# Exploring a nanobody interface, one swap at a time

The target is a bacterial cyclophilin TM1367-like domain-containing protein.

Target sequence: MPTTVIIKTGALIIPAELNDSLSAKKLRTLLPLELSMSRWGDEYYGDCGIDVELSQEAREVMEVGELAVWPAGKALCIFFGPTPVSSGIEPRAVSPVNPVGKLTGHYDVMKKLGSSVHVRIEISK

Starting nanobody, numbered sequentially along the chain: QVQLVESGGGLVQAGGSLRLSCAASGSVSNVLIMGWYRQAPGKQRELVAAIAIQGWIFYADSVKGRFTLSRDNAKNTVYLQMNSLKPEDTAVYYCNVQSQGDYWGQGTQVTVSS

Folding the sequences together gives this model.
């Protein structure tokens, strides 16, 4: 039962799908969500106040375009390329994160954004 | 608004040791990641070691087993113990903090002579 969302930053609108994990369901209860996100390599992360434990599906190695929740920072993470801890082209979190979804469009544009972004995330029909 | 105070660095012979320290102050309640990058002449800056807020530690492959990162949570200070230093470790070392933004120290030179 995936949930379709849109991620708005400036003039950009980027579609994504949330998965059916418990962390994704918890994130959905916080929508619509506005947050400032900081850049860390080809990752944006931002405190969204989510309160979850590490899931059994938690990973450090992510796919390009993946969304995750970082319980340690109560943060939403968006991965779109290598991070400072990556050993190659793969996105990598500094510590395990709970996968919650994927971008379904245009994430290459995120590489052109700056050191921080203001993001609004909302459910789409 | 995070302020960083670095100390340590210097000249050392191969096989020697140095200890770097970086103390963060100011708006430190949101410090999520602290660590050290290095940049040698003509090379890109690379992450050497980092510690995340709950104690997860990363080391670059080139320094595993030789460098140890530790954190004093009460002082918001990280220490980089650098043992078995090699000429390849010669670089400017920069403290970095992720805290609702990206904050950098001024850098300290480490020179390892053969």
């Amino acid at each position: 039962m995936p949930t379709t969302v849109i991620i708005k930053t400036g003039a950009l609108i980027i579609p994504a799908e949330l998965n059916d994990s418990l962390s994704a369901k918890k994130l959905r209860t916080l929508l619509p969500l506005e947050l400032s996100m900081s850049r860390w390599g080809d990752e944006y992360y931002g405190d969204c106040g989510i309160d979850v434990e590490l899931s059994q599906e938690a990973r450090e190695v992510m796919e390009v375009g993946e969304l995750a929740v970082w319980p340690a920072g109560k943060a939403l993470c968006i991965f779109f390329g290598p991070t400072p801890v990556s050993s190659g082209i793969e996105p990598r979190a500094v510590s395990p994160v709970n996968p919650v979804g994927k971008l379904t469009g245009h994430y290459d544009v995120m590489k052109k954004l700056g050191s921080s972004v203001h993001v609004r995330i909302e459910i789409s029909k | 608004q995070v302020q960083l105070v670095e100390s340590g660095g210097g000249l050392v012979q191969a096989g020697g040791s140095l200890r770097l320290s970086c103390a963060a102050s100011g708006s430190v309640s949101n410090v999520l990641i602290m660590g050290w990058y290095r940049q040698a002449p003509g090379k890109q800056r690379e992450l050497v070691a980092a510690i995340a807020i709950q104690g997860w530690i990363f080391y670059a492959d080139s320094v595993k087993g030789r460098f140890t990162l530790s954190r004093d949570n009460a002082k918001n200070t990280v220490y980089l113990q650098m043992n078995s230093l090699k000429p390849e470790d010669t670089a400017v070392y920069y403290c970095n903090v992720q805290s609702q933004g990206d904050y950098w120290g001024q850098g300290t030179q480490v020179t390892v002579s053969s």

Every structure here, and every gain, loss or tie, is a computational estimate rather than a measurement.

## 1. Gly101Phe

Problem: In the starting nanobody, our first template, CDR3 residue Gly101 hydrogen bonds through its backbone to target Ser38. What does Gly101Phe do?

Solution: The swap is predicted to be severely damaging, and no reliable binding pose emerges. The loop may need glycine's small size or backbone freedom to approach Ser38.

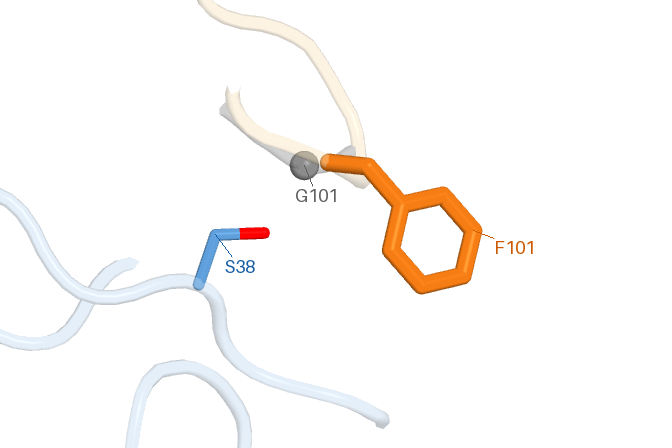
Gly101Phe beside target Ser38, with the old side chain gray, the new one orange and target residues blue. Dashes in these pictures mark polar contacts in a single prediction; some don't hold up in repeat predictions, and the text doesn't count them.

## 2. Leu32Met

Problem: Leu32 in CDR1 rests against target Tyr45 and Trp70. How does Leu32Met compare?

Solution: It is predicted to be neutral, so the template stays. Methionine keeps both aromatic partners and also reaches target Gly73. One flexible hydrophobic side chain apparently serves about as well as the other.

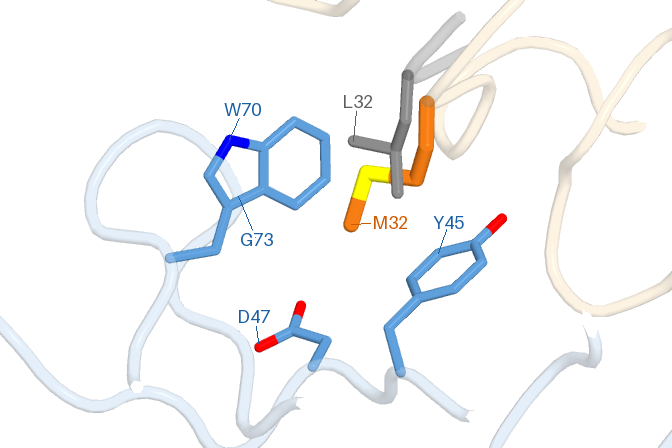
Leu32Met with target Tyr45, Asp47, Trp70 and Gly73.

## 3. Ile33Pro

Problem: Ile33, also in CDR1, packs against target Trp40 and Val94. What follows from Ile33Pro?

Solution: This design scores far below the template and cannot be placed on the target with confidence. Proline probably lacks the reach to bridge those residues, and it may also distort the backbone.

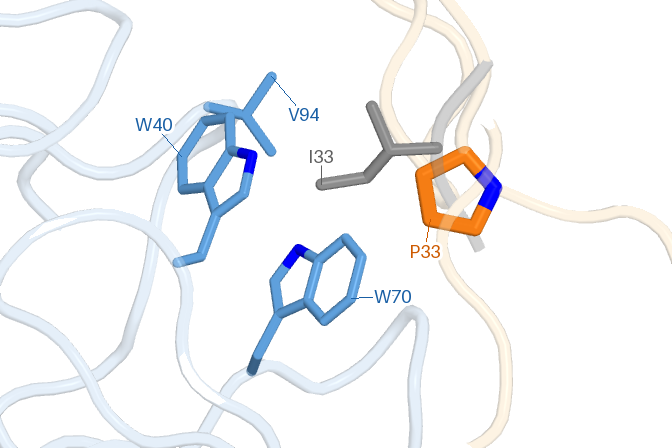
Ile33Pro laid onto the template's pose, with target Trp40, Trp70 and Val94.

## 4. Ala52Ser

Problem: The methyl group of CDR2's Ala52 touches target Val94. How does Ala52Ser fare?

Solution: It is computed to be strongly unfavorable, leaving no trustworthy pose. Serine adds only a hydroxyl, but burying that group against a nonpolar surface would cost it its hydrogen bonds to water.

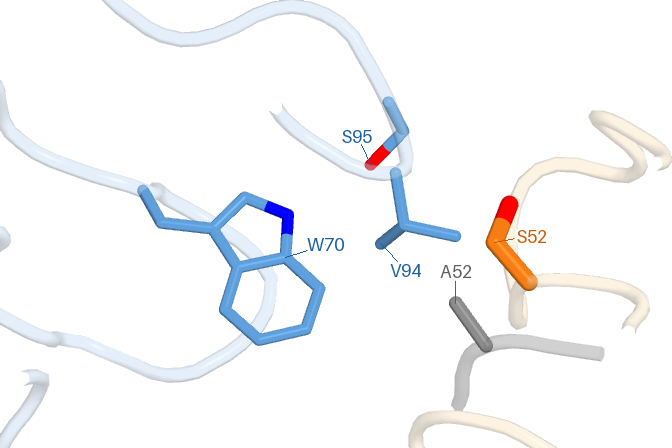
Ala52Ser near target Trp70, Val94 and Ser95.

## 5. Trp56His

Problem: Trp56 in CDR2 lies against target Ser95 and Pro96. What is the effect of Trp56His?

Solution: The swap is predicted to be beneficial, and this design becomes the template. His56 gives up Pro96 but stays against Ser95 and hydrogen bonds to the backbone of target Val94. A compact, polar ring may suit this loop better than a bulky indole.

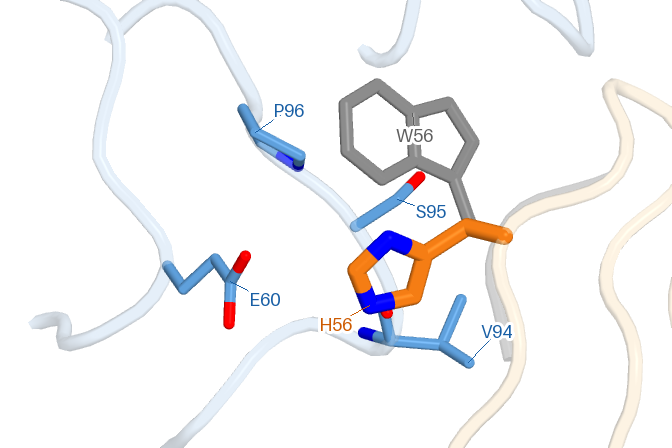
Trp56His with target Glu60, Val94, Ser95 and Pro96.

## 6. Asp102Glu

Problem: Asp102 in CDR3 has no lasting contact with the target. Does Asp102Glu make a difference?

Solution: It scores above the template and is carried forward alongside His56. Glu102 has the same charge and likewise finds no steady partner on the target, so the contacts do not explain the gain.

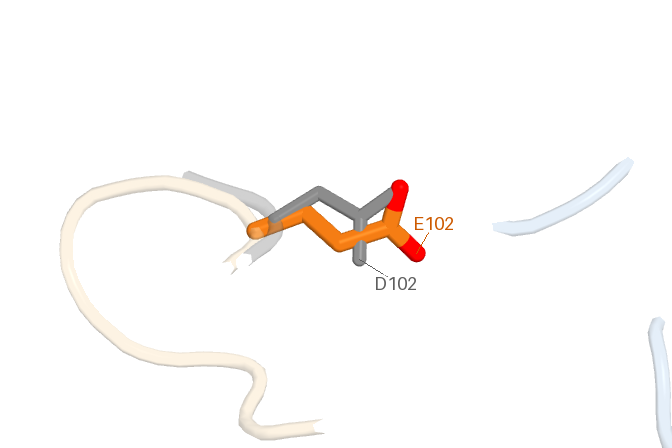
Asp102Glu, with no target residue close enough to draw.

## 7. Ala52Val

Problem: In the current template, Ala52 touches target Trp70 as well as Val94. What does Ala52Val bring?

Solution: The result is computed to be unfavorable. Val52 keeps both partners, but binder Ile33 trades target Val94 for Trp70, and binder Gln54 loses a hydrogen bond to target Ser95. The branched side chain seems to nudge its neighbors out of place.

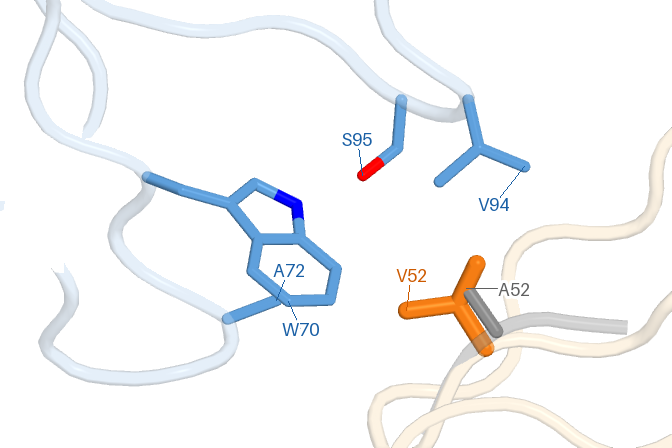
Ala52Val among target Trp70, Ala72, Val94 and Ser95.

## 8. Ala52Pro

Problem: With Ala52 still against target Trp70 and Val94, what happens with Ala52Pro?

Solution: Proline is predicted to be deleterious. It retains only Val94, while binder Gln54 loses its bond to target Ser95 and binder His56 lets go of both Val94 and Ser95. The rigid ring likely reshapes CDR2, suggesting that this position needs alanine's fit as well as its nonpolar character.

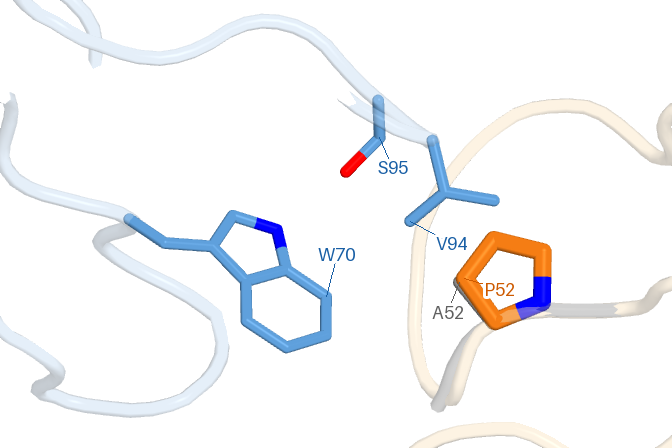
Ala52Pro with target Trp70, Val94 and Ser95.

## 9. Phe58His

Problem: Phe58 in CDR2 covers target Val85. Where does Phe58His leave the design?

Solution: The swap is predicted to be tolerated, without displacing the template. His58 still covers Val85, joined by binder framework residue Leu47, although binder His56 loses its bond to the target Val94 backbone. A flat ring may be the main requirement here.

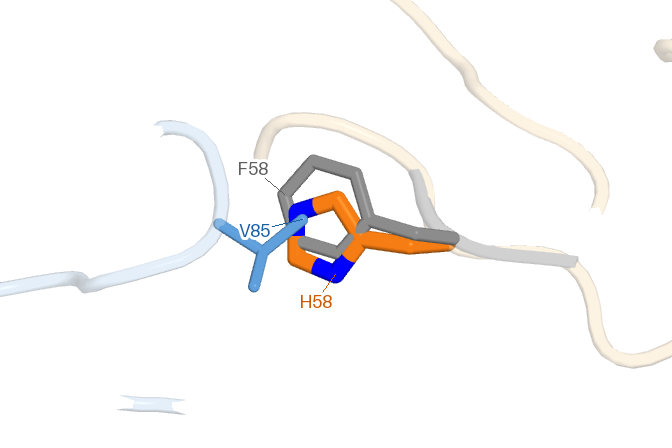
Phe58His beside target Val85.

## 10. Gln98His

Problem: Gln98 in CDR3 packs against target Trp40 and hydrogen bonds to target Tyr45. How does Gln98His perform?

Solution: It scores below the template. His98 reproduces both interactions, but binder Ile33 loses touch with target Val94. A stiff ring may be unable to make glutamine's contacts without shifting the surrounding packing.

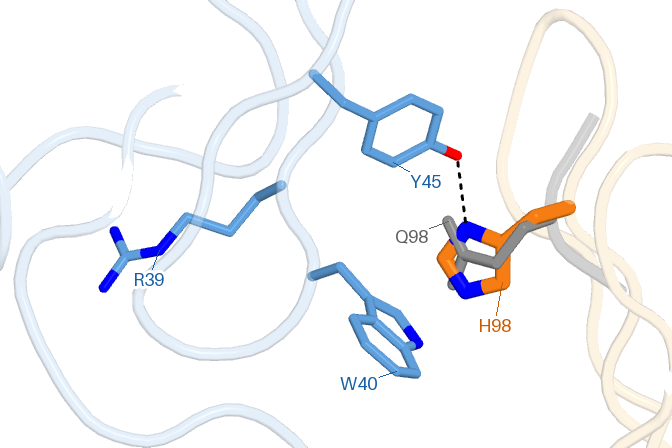
Gln98His with target Arg39, Trp40 and Tyr45.

## 11. Phe58Ile

Problem: The template still has Phe58 against target Val85. What comes of Phe58Ile?

Solution: A strongly deleterious effect is predicted. Ile58 touches target Val85 and Val94, binder Leu47 also reaches Val85, and binder His56 switches its hydrogen bond from the Val94 backbone to target Glu60. These added contacts do not account for the drop. Since histidine is tolerated, ring shape plausibly matters more than hydrophobicity.

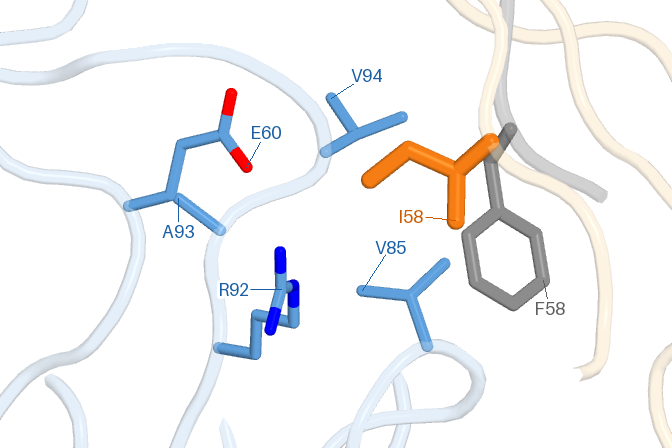
Phe58Ile with target Glu60, Val85, Arg92, Ala93 and Val94.

## 12. His56Gly

Problem: Binder His56 bonds to the backbone of target Val94 and leans on target Ser95. What does His56Gly change?

Solution: This design falls far below the template in the predictions. Gly56 makes no steady target contact, and binder Gln54 loses its bond to Ser95. Histidine's advantage over tryptophan is therefore unlikely to be smallness alone: a side chain seems necessary to hold CDR2 against this loop.

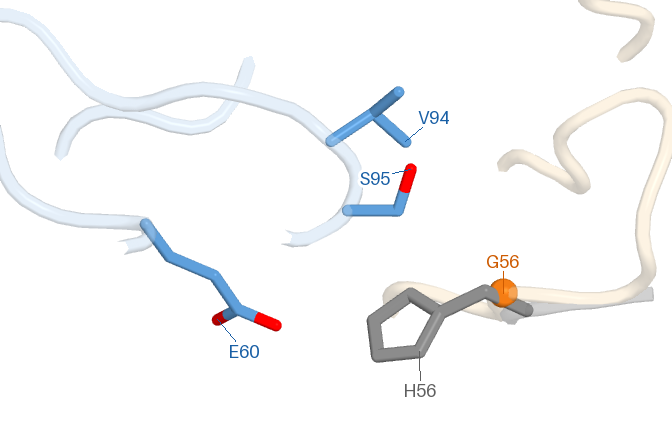
His56Gly near target Glu60, Val94 and Ser95.

## 13. Ile33Ala

Problem: Binder Ile33 spans target Trp40 and Val94. What is the outcome of Ile33Ala?

Solution: It is computed to be highly unfavorable, with no dependable pose. Alanine lacks proline's backbone constraints yet fares similarly, which points to lost hydrophobic bulk as a shared cause.

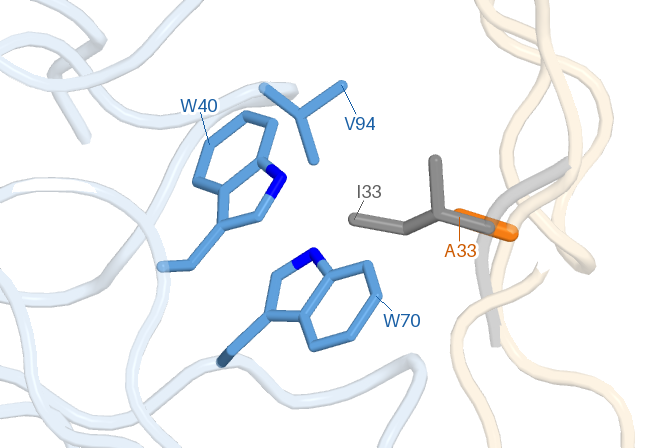
Ile33Ala laid onto the template's pose, with target Trp40, Trp70 and Val94.

## 14. Leu32Pro

Problem: Binder Leu32 sits on target Tyr45 and Trp70. How does the design respond to Leu32Pro?

Solution: The swap is predicted to be very damaging. Pro32 touches the same aromatic pair, so contacts alone give no explanation. Unlike leucine and methionine, proline is short and restricts the backbone, which may strain CDR1.

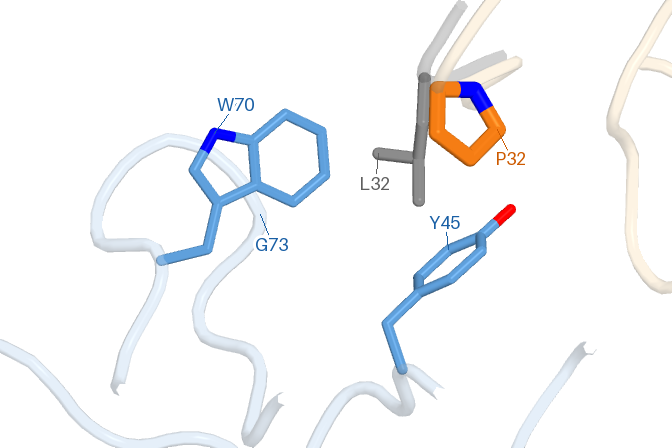
Leu32Pro with target Tyr45, Trp70 and Gly73.

## 15. Gln54Asp

Problem: Gln54 in CDR2 touches target Ala72 and hydrogen bonds to target Ser95. What does Gln54Asp do?

Solution: It is predicted to be advantageous and joins His56 and Glu102 in the template. Asp54 keeps both interactions, while binder His56 gains target Pro96 and gives up its bond to the Val94 backbone. The shorter, charged side chain may accept a hydrogen bond from Ser95 more effectively. The lost His56 bond appears dispensable.

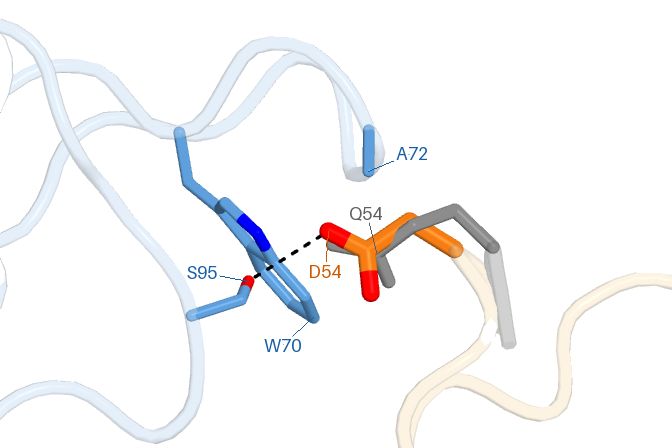
Gln54Asp with target Trp70, Ala72 and Ser95.

## 16. Gly101Ile

Problem: Binder Gly101 still bonds to target Ser38 through its backbone. How does Gly101Ile turn out?

Solution: It scores below the template. Ile101 has no steady target contact. Instead, the backbones of binder Ser99 and Gln100 bond to target Tyr45 and Ser38, respectively. CDR3 seems to rearrange around the added bulk, and the new bonds apparently do not repay the cost.

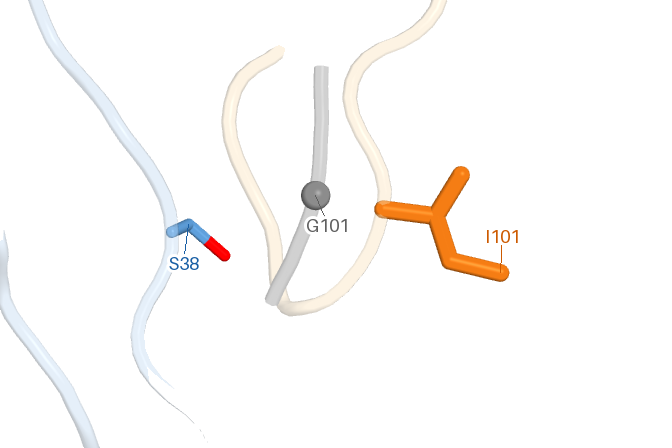
Gly101Ile beside target Ser38.

## 17. Gln100Arg

Problem: Gln100 in CDR3 only grazes target Ser38 and Asp47. What is the effect of Gln100Arg?

Solution: The prediction is neutral, and the template keeps glutamine. Arg100 does form a salt bridge with Asp47. At the interface's edge, that attraction may be offset by displacing water and pinning down a long side chain.

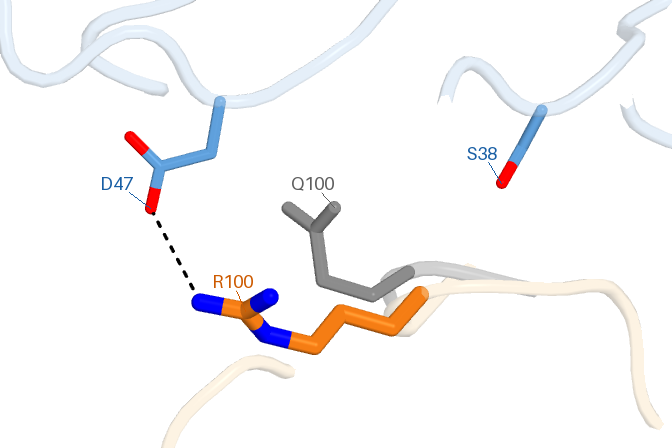
Gln100Arg with target Ser38 and Asp47.

## 18. Ile33Trp

Problem: Binder Ile33 remains against target Trp40 and Val94. How does Ile33Trp compare?

Solution: The swap is computed to be unfavorable. Trp33 meets target Trp40, Tyr45 and Trp70 but leaves Val94. Binder His56 gains a bond to target Glu60, while binder Gln98 loses Trp40 and Gly101 loses its bond to target Ser38. The indole probably crowds CDR3, so this site seems to have an upper size limit too.

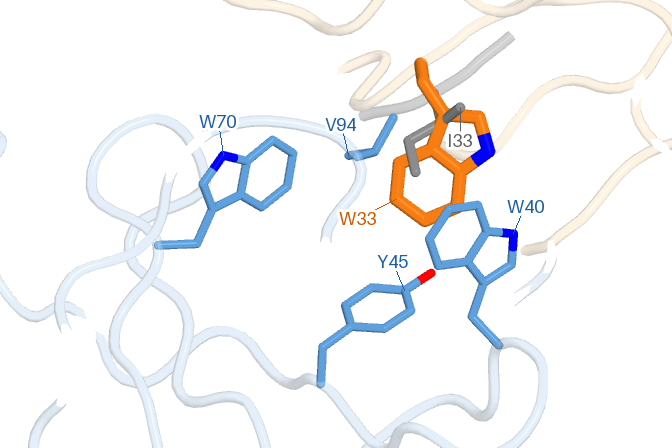
Ile33Trp among target Trp40, Tyr45, Trp70 and Val94.

## 19. Gln98Phe

Problem: Binder Gln98 lies against target Trp40 and bonds to target Tyr45. What results from Gln98Phe?

Solution: It is predicted to be severely deleterious. Phe98 touches both aromatics but cannot supply the hydrogen bond. Binder Ile33 also loses target Val94, and binder Gly101 its bond to target Ser38. Both rings tried here seem to disturb the packing, and histidine may suffer less because it preserves the Tyr45 bond.

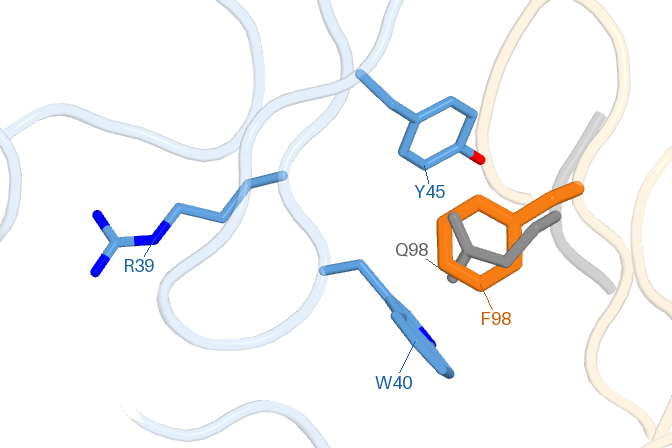
Gln98Phe with target Arg39, Trp40 and Tyr45.

## What this target wants from a binder

The best design is number 15, carrying Gln54Asp + Trp56His + Asp102Glu. It scores far above the starting nanobody, and its interface is modelled with confidence.

Final sequence: QVQLVESGGGLVQAGGSLRLSCAASGSVSNVLIMGWYRQAPGKQRELVAAIAIDGHIFYADSVKGRFTLSRDNAKNTVYLQMNSLKPEDTAVYYCNVQSQGEYWGQGTQVTVSS

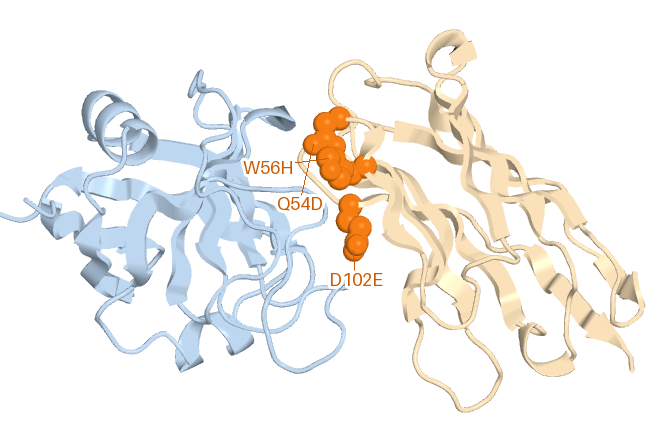
The final complex, with the target pale blue, the binder pale orange and the changed side chains as orange spheres.

The predictions favor closely fitted nonpolar side chains over the target's Trp40, Tyr45, Trp70 and Val94: leucine or methionine at binder position 32, isoleucine at 33 and alanine at 52. A flat ring at 58, phenylalanine or histidine, suits target Val85. Binder Ile53, against target Trp70 and Ala72, and Leu47, against target Pro84, add packing but are untested.

Among polar contacts, they favor binder Asp54 and His56 at target Ser95, and binder Gln98 bonding to target Tyr45. Glycine at 101 lets the binder's backbone reach target Ser38. Glutamate is preferred at 102 for reasons that remain unclear.

They argue against proline at 32, 33 or 52, much smaller or larger residues at 33, a hydroxyl or branch at 52, glycine at 56, isoleucine at 58, rings at 98 and bulk at 101. Extra contacts, even a salt bridge, do not guarantee better predicted binding, especially when they displace a neighbor's.